# Antibody Fv design against acyl carrier protein

The target was acyl carrier protein: MPPPSPGPATAAATHRKEPDVTGDLTRILTDDLKLPADRLTDDASLDDAGFDSLAVVELSVLLTDRYGIDISDSDIWDAATLGQLDLLIITRRSGR

The starting Fv, with VH and VL each numbered sequentially, was: VH: EVKLQESGGGLVQPGGSLKLSCATSGFTFSSYPMYWVRQTPEKRLEWVAYIGRAGGYPYYPDTVKGRFTISRDNAKNTLYLQMSRLKSEDTAMYYCARGLKQGGLGYWGQGTTVTVSS VL: DIVLTQSPSSLSASLGDTITITCHASQNIYYFLSWYQQKPGNIPKLLIYKASNLHTGVPSRFSGSGSGTGFTLTISSLQPEDIATYYCQQDLRYPGTFGGGTKLEIK

Predicted complex (target, then binder):
């Protein structure tokens, strides 16, 4: 049952912009990219978290599809930590 | 100048163990993931180990998984490869290497030779 | 593991020739392919990264092309110092596998 649009439960949209990006990133990394959950800390580097180039490419595609933002594999590699990557995603989504 | 210098190679019998070291200088070692690559006597190049900059996510191909352990000591700017249950197929020149951010293994040491022979 | 197949395994050419070496990947690796040169008695040296980008200090007579599963290294105006074995490597997925090498000789 797709809901007809009652209106915006979606006051949730403004609230969710801030806290849910972190949860969304974690789910993408574990569920879609199959990275080990125990290495996904805010201060972990991408290489310590187990990213190879395929993981970076797939993340870029998923972020574009899911959030509609243009974020390159180079932008992702430039994030020094997962926490900085999460902040980058939040910033790019907000600056639209 | 980036420098990588391997040591610890030698002659060892099958089933034996050996620990290789790679001393590094000229860059911030703790900021880079590191690699071990070997070259067989037939001149084939084989990627044998990878480790993240803080020691995370060590990775090995099936040919050495369970027998080789990569590690690093960032306070000493040194990368290690512990090799156990060595086979004649492990005979090779062993290089440590550092990748470039844009791609490829841009820095290689001079290598250390491991010979596994009875 | 992603298998890289280089062709030819050896090649003999004359000074001044243009030669090509190919590398075929067993699955799509996009542009994540590097080329290396190893002169006799020396360590491997990066030539090209991400299929087509020359590493610093590499002469412009070297070029790379391709994406997906098919890649080519081209050496134009062949020089004596180009005597070497050339290897491709994929760095899309661990383990970052190498091709079998192409030995280039000058006749």
């Amino acid at each position: 049952m797709p809901p007809p649009s009652p209106g915006p439960a979606t006051a949730a949209a403004t609230h969710r912009k801030e806290p849910d990006v972190t949860g969304d990133l974690t789910r993408i990394l574990t569920d879609d990219l199959k990275l080990p959950a125990d290495r996904l800390t805010d201060d972990a580097s991408l290489d310590d978290a187990g990213f190879d180039s395929l993981a970076v490419v797939e993340l870029s595609v998923l972020l574009t599809d899911r959030y509609g933002i243009d974020i390159s594999d180079s932008d992702i590699w430039d994030a020094a930590t997962l926490g900085q990557l999460d902040l980058l995603i939040i910033t790019r989504r907000s600056g639209r | 100048e980036v420098k990588l210098q391997e040591s610890g190679g030698g002659l060892v019998q099958p089933g034996g163990s050996l620990k290789l070291s790679c001393a590094t200088s000229g860059f911030t070692f703790s900021s880079y993931p590191m690699y071990w690559v070997r070259q067989t006597p037939e001149k084939r190049l084989e990627w044998v180990a990878y480790i993240g900059r803080a020691g995370g996510y060590p990775y090995y191909p099936d040919t050495v998984k369970g027998r080789f352990t990569i590690s690093r000591d960032n306070a000493k700017n040194t990368l290690y490869l512990q090799m156990s249950r060595l086979k004649s197929e492990d005979t090779a020149m062993y290089y440590c290497a550092r990748g470039l951010k844009q791609g490829g293994l841009g820095y290689w040491g001079q290598g250390t030779t491991v010979t596994v022979s009875s | 593991d992603i298998v890289l197949t280089q062709s030819p395994s050896s090649l003999s050419a004359s000074l001044g020739d243009t030669i090509t070496i190919t590398c075929h990947a067993s699955q799509n690796i996009y542009y994540f392919l590097s080329w290396y040169q190893q002169k006799p008695g020396n360590i491997p040296k990066l030539l090209i990264y991400k299929a087509s980008n020359l590493h610093t200090g590499v002469p412009s007579r070297f070029s790379g092309s391709g994406s997906g599963t098919g890649f080519t290294l081209t050496i134009s105006s062949l020089q004596p110092e180009d005597i070497a074995t050339y290897y491709c490597q994929q760095d899309l997925r661990y383990p970052g596998t190498f091709g079998g090498g192409t030995k280039l000789e000058i006749k």

All structures and binding outcomes described here were computed, not measured.

## VH glycine 56 to glutamate

Swapping VH glycine 56 to glutamate was predicted to be strongly deleterious. The backbone of this CDR-H2 glycine had hydrogen-bonded to target Asp48, whereas the variant could not be placed reliably. Glutamate may have repelled the aspartate or strained a turn that needed glycine's flexibility.

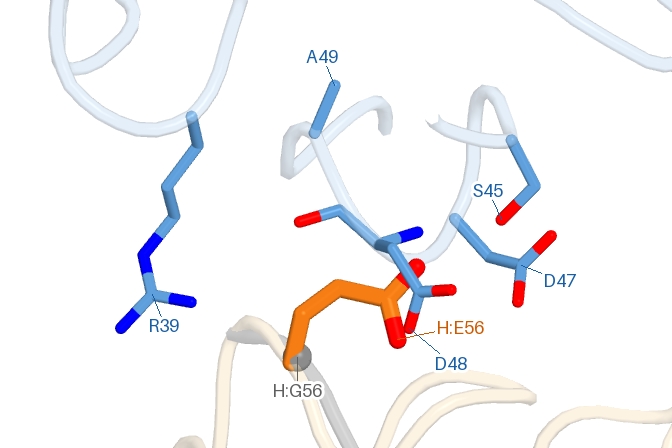
VH glycine 56 (gray) to glutamate (orange), overlaid on the earlier pose, with target residues including Arg39, Asp47 and Asp48 in blue. Each close-up shows one of several predicted models, with close polar atoms joined by dashes; the text counts only contacts that most of the models share.

## VH proline 33 to tyrosine

The modelled interface deteriorated sharply on changing VH proline 33 to tyrosine. In CDR-H1, the proline had rested against target Asp47. No dependable binding mode emerged with tyrosine, perhaps because its larger ring did not fit.

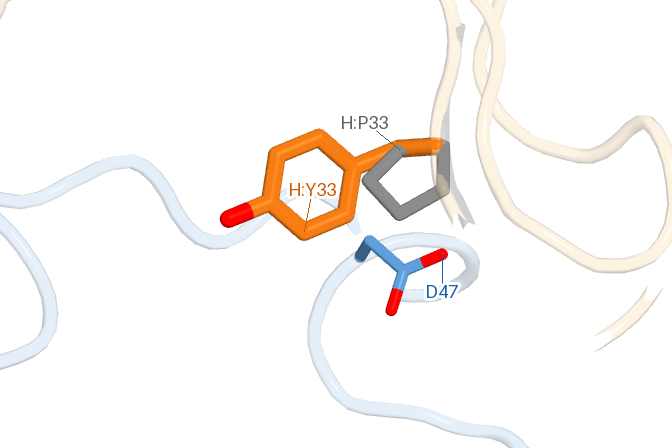
VH proline 33 to tyrosine, overlaid on the earlier pose beside target Asp47.

## VL leucine 92 to lysine

The predicted effect of VL leucine 92 to lysine was strongly negative. This CDR-L3 leucine had packed against target Ser53 and Leu54 and joined both through backbone-to-backbone hydrogen bonds. The variant's placement was uncertain, suggesting that a flexible, charged side chain could not replace leucine's nonpolar fit.

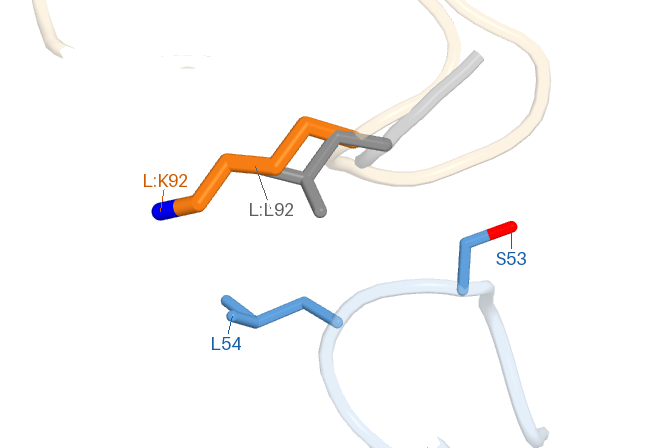
VL leucine 92 to lysine, overlaid on the earlier pose with target Ser53 and Leu54.

## VH glycine 52 to serine

Changing VH glycine 52 to serine in CDR-H2 was predicted to be beneficial, and this variant replaced the starting design as the current lead. Glycine had only grazed target Asp47 and Asp48, while serine packed against both and hydrogen-bonded to Asp48. A small hydroxyl group probably suited the space beside these carboxylates.

Nearby, VH Gly56 gained a backbone hydrogen bond to target Arg39. In exchange, VH Pro33 lost its packing on target Asp47, and VH Arg53 its backbone bond to target Asp48.

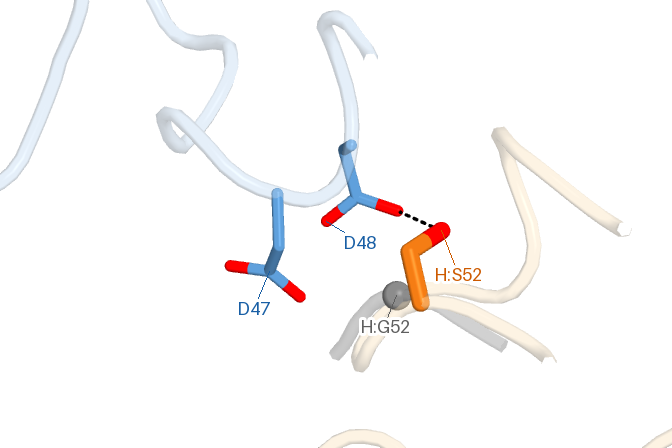
VH glycine 52 to serine, with target Asp47 and Asp48.

## VH arginine 53 to histidine

Swapping VH arginine 53 to histidine had a negative predicted effect. Histidine still touched and hydrogen-bonded to target Asp47, but lacked arginine's salt bridge to it and its contact with target Ser45. VH Ala54 and Gly55 also lost backbone bonds to target Asp48. Being shorter and mostly uncharged, histidine seemed a poorer partner for this acidic patch.

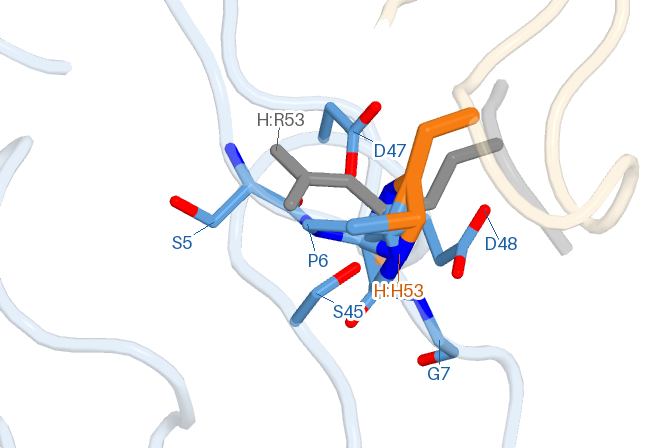
VH arginine 53 to histidine, with target residues including Ser45, Asp47 and Asp48.

## VL phenylalanine 32 to tyrosine

The modelled interface improved with VL phenylalanine 32 to tyrosine, and the swap joined the current lead. The CDR-L1 ring stayed against target Ser53 and Val57, while the added hydroxyl hydrogen-bonded to target Asp73. Adding a polar contact without sacrificing packing plausibly explained the gain, although the overall pose also moved.

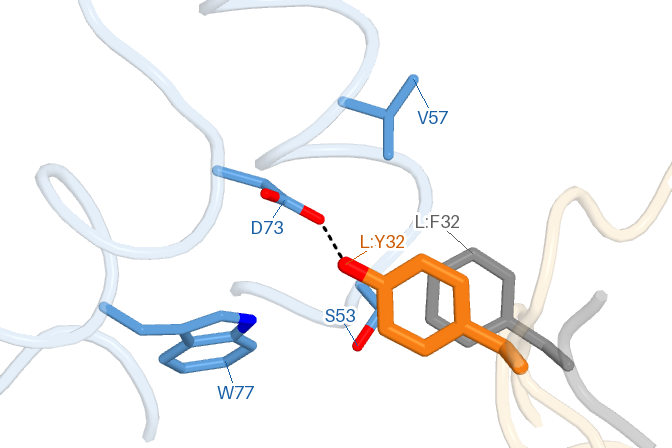
VL phenylalanine 32 to tyrosine, with target Ser53, Val57, Asp73 and Trp77.

## VL tyrosine 94 to glutamate

In CDR-L3, VL tyrosine 94 to glutamate was predicted to be deleterious. Tyrosine had hydrogen-bonded to the backbone of target Phe51 and met target Asp52 through packing and a backbone hydrogen bond. Glutamate kept only the packing and brought a negative charge close to that aspartate, probably adding repulsion to the loss of bonds.

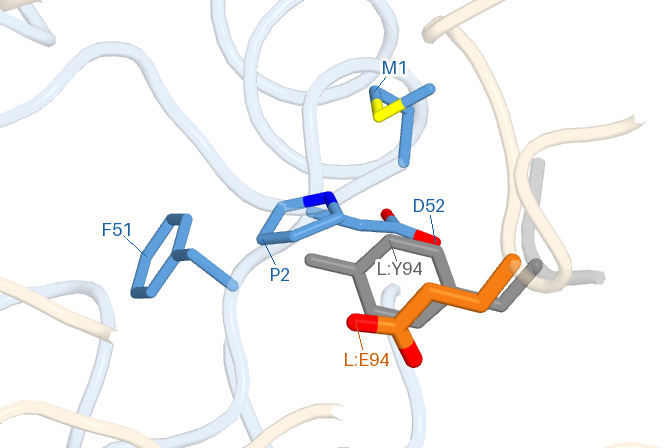
VL tyrosine 94 to glutamate, with target residues including Phe51 and Asp52.

## VL leucine 92 to histidine

Changing VL leucine 92 to histidine made the modelled interface deteriorate severely. Leucine had engaged target Ser53 and Leu54, but this variant had no convincing placement. Together with the lysine result, this suggested that the site preferred an aliphatic side chain, whose packing might hold the backbone in position for hydrogen bonding.

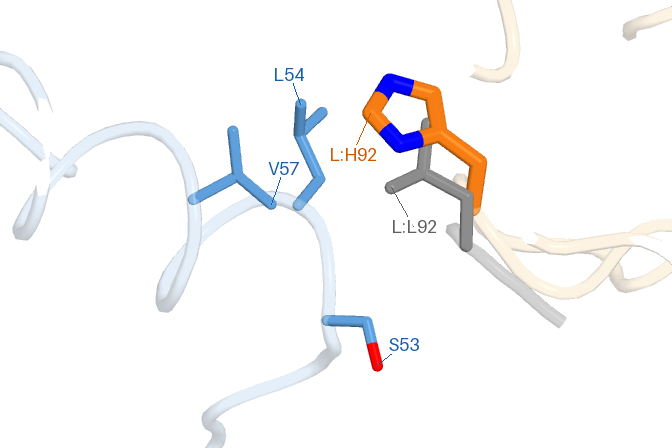
VL leucine 92 to histidine, overlaid on the earlier pose with target Ser53, Leu54 and Val57.

## VH tyrosine 50 to serine

For VH tyrosine 50 to serine, the predicted effect was negative. The CDR-H2 tyrosine had only brushed target Asp47, and serine made no lasting target contact. The Fv shifted, losing the hydrogen bonds from the VH Gly55 backbone to target Asp48 and from VL Tyr94 to the target Phe51 backbone. The ring at VH position 50 may therefore have braced the neighbouring loops.

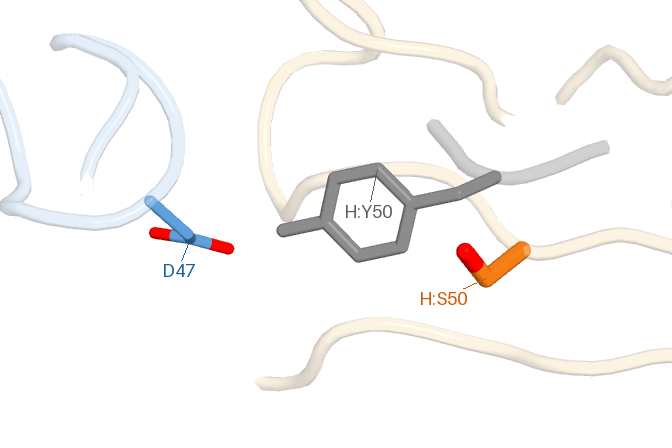
VH tyrosine 50 to serine, with target Asp47.

## VH tyrosine 57 to lysine

The swap of VH tyrosine 57 to lysine in CDR-H2 was predicted to be deleterious. Tyrosine had lain against target Arg39, Asp48 and Gly50, and lysine retained only the last two. The hydrogen bonds from VH Gly55 and VL Tyr94 to target Asp48 and Phe51 disappeared as well. A broad ring probably covered this surface better than a thin, charged chain.

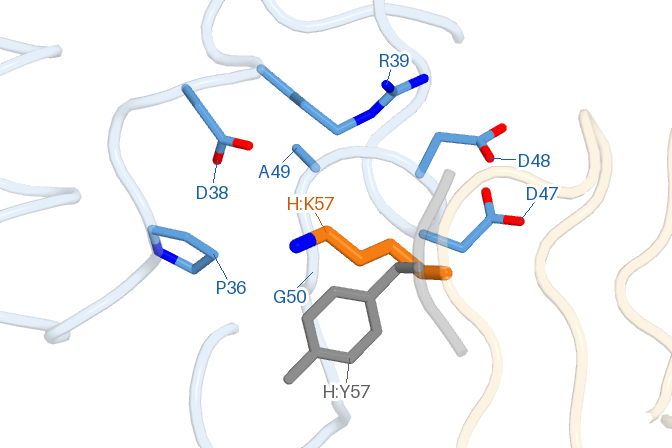
VH tyrosine 57 to lysine, with target residues including Arg39, Asp48 and Gly50.

## VH glycine 104 to alanine

The predicted effect of VH glycine 104 to alanine was positive, making this variant the current lead. Neither residue contacted the target consistently. Elsewhere in CDR-H3, however, VH Lys101 recovered the salt bridge to target Asp78 seen in the starting design, and VH Gln102 settled against target Trp77. Alanine allows fewer backbone conformations than glycine, so it may have steadied the loop in a useful shape.

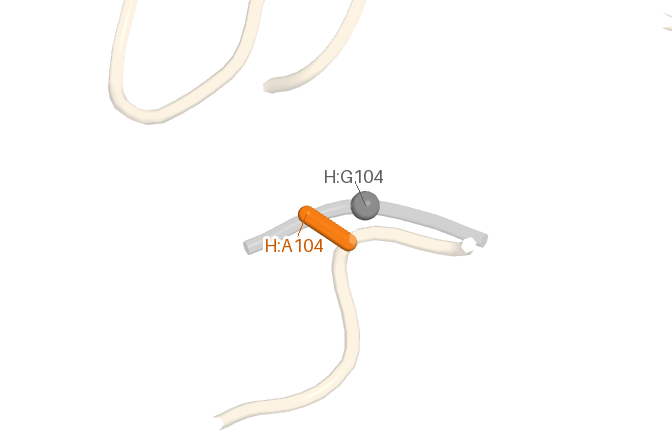
VH glycine 104 to alanine, with no target residue near enough to be drawn.

## VH tyrosine 50 to histidine

With VH tyrosine 50 to histidine, the modelled interface deteriorated. Tyrosine's marginal contact with target Asp47 disappeared, although VL Lys50 gained a hydrogen bond to target Ser74. These contacts did not explain the outcome, but both smaller replacements were consistent with a supporting role for tyrosine.

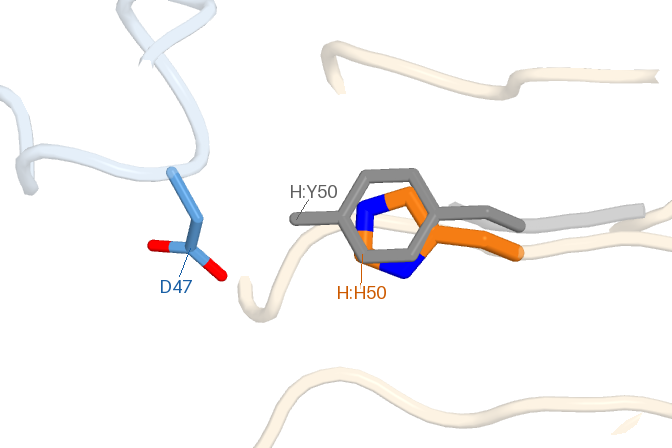
VH tyrosine 50 to histidine, with target Asp47.

## VH arginine 53 to tryptophan

Swapping VH arginine 53 to tryptophan was predicted to be highly deleterious. Arginine had packed against target Ser45 and Asp47 and paired with the latter's charge, whereas the variant gave no trustworthy complex. The neutral indole could not form a salt bridge and may also have been too bulky.

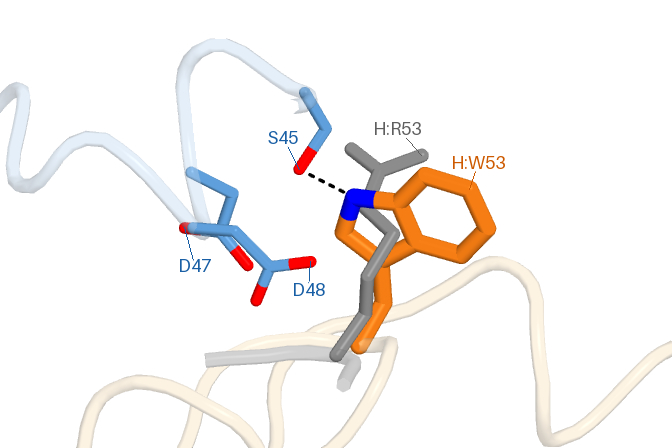
VH arginine 53 to tryptophan, with target Ser45, Asp47 and Asp48.

## VH arginine 53 to histidine, in a different background

Repeated on a current lead that now included VL Tyr32 and VH Ala104, VH arginine 53 to histidine had a strongly negative predicted effect. Histidine again hydrogen-bonded to target Asp47 but gave up the salt bridge and the contact with target Ser45. VH Gly55 also lost its backbone bond to target Asp48. Hydrogen bonding apparently could not make up for arginine's charge and reach.

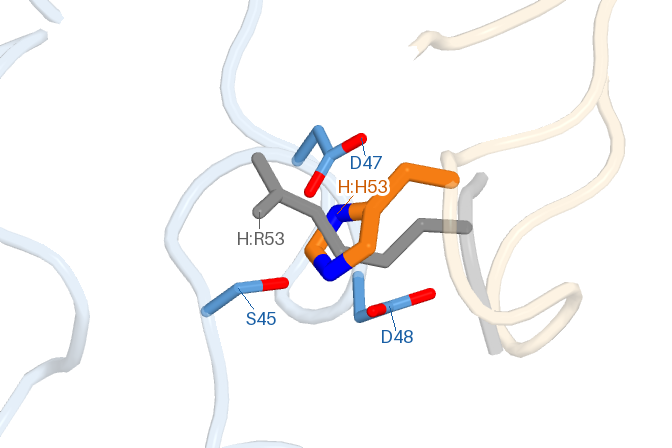
VH arginine 53 to histidine, with target Ser45, Asp47 and Asp48.

## VH tyrosine 57 to leucine

Changing VH tyrosine 57 to leucine was predicted to be deleterious. Tyrosine had packed against target Asp48 and Gly50 in the current lead, while leucine touched target Arg39 and Gly50. VH Gly55 and Gly56 lost their backbone bonds to target Asp48, and VL Tyr94 its bond to target Phe51. Since lysine had also fallen short, tyrosine's flat shape seemed to matter more than hydrophobicity alone.

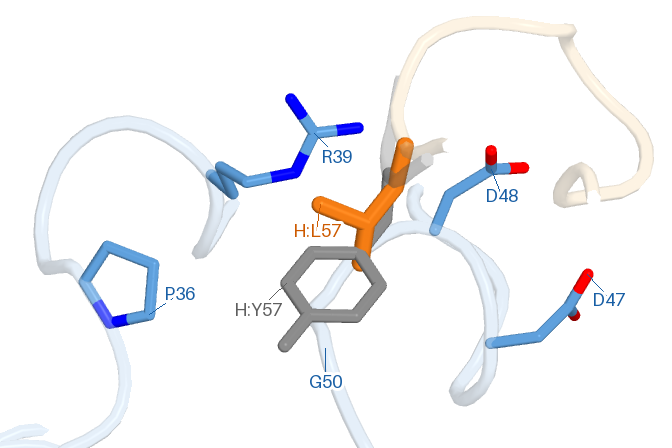
VH tyrosine 57 to leucine, with target residues including Arg39, Asp48 and Gly50.

## VL arginine 93 to glutamine

The swap of VL arginine 93 to glutamine was predicted to be neutral and was not carried forward. Both residues lay against target Leu54, suggesting that this CDR-L3 contact did not depend on positive charge.

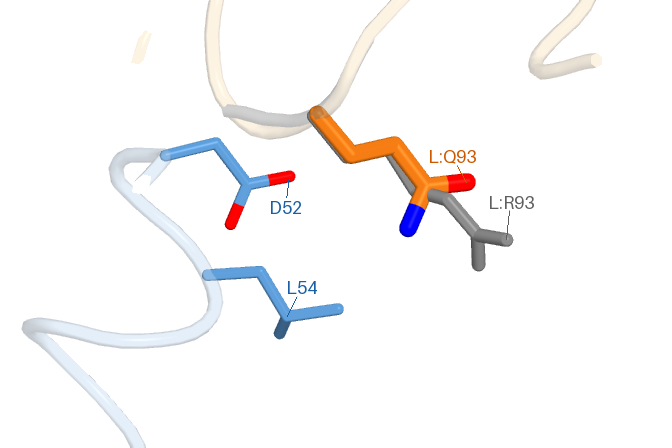
VL arginine 93 to glutamine, with target Asp52 and Leu54.

## The resulting design and the target's preferences

The best design combined VH glycine 52 to serine, VL phenylalanine 32 to tyrosine and VH glycine 104 to alanine. Its interface was modelled with confidence and was predicted to be greatly improved over the start.

Its sequence was: VH: EVKLQESGGGLVQPGGSLKLSCATSGFTFSSYPMYWVRQTPEKRLEWVAYISRAGGYPYYPDTVKGRFTISRDNAKNTLYLQMSRLKSEDTAMYYCARGLKQGALGYWGQGTTVTVSS VL: DIVLTQSPSSLSASLGDTITITCHASQNIYYYLSWYQQKPGNIPKLLIYKASNLHTGVPSRFSGSGSGTGFTLTISSLQPEDIATYYCQQDLRYPGTFGGGTKLEIK

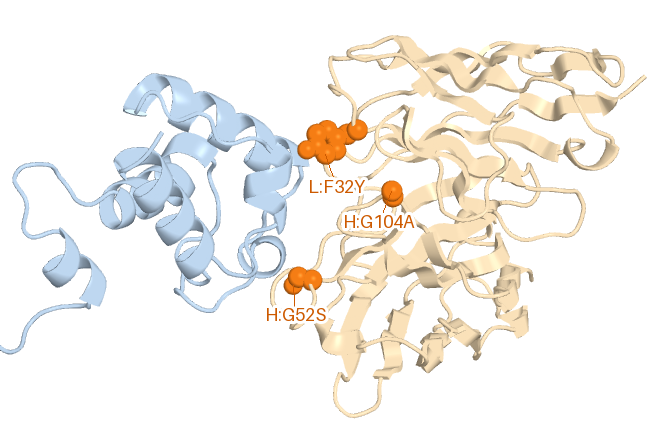
The whole final complex, with the target pale blue, the binder pale orange and side chains that differ from the start as orange spheres.

Around target Asp47 and Asp48, the predictions favored a small hydrogen-bonding serine at VH 52, a long, positive arginine at VH 53, glycine at VH 56 and an aromatic tyrosine at VH 57. Along target Phe51 to Val57, they favored nonpolar leucine at VL 92 and tyrosines at VL 94 and VL 32, the latter also reaching target Asp73. Alanine at VH 104 and tyrosine at VH 50 were preferred despite little direct contact, probably as loop supports, while VL 93 accepted either arginine or glutamine.

The predictions argued against glutamate beside the target's aspartates, a bulky ring at VH 33 and polar replacements at VL 92. They also disfavored giving up the VH Arg53 salt bridge or the tyrosines at VH 50 and VH 57.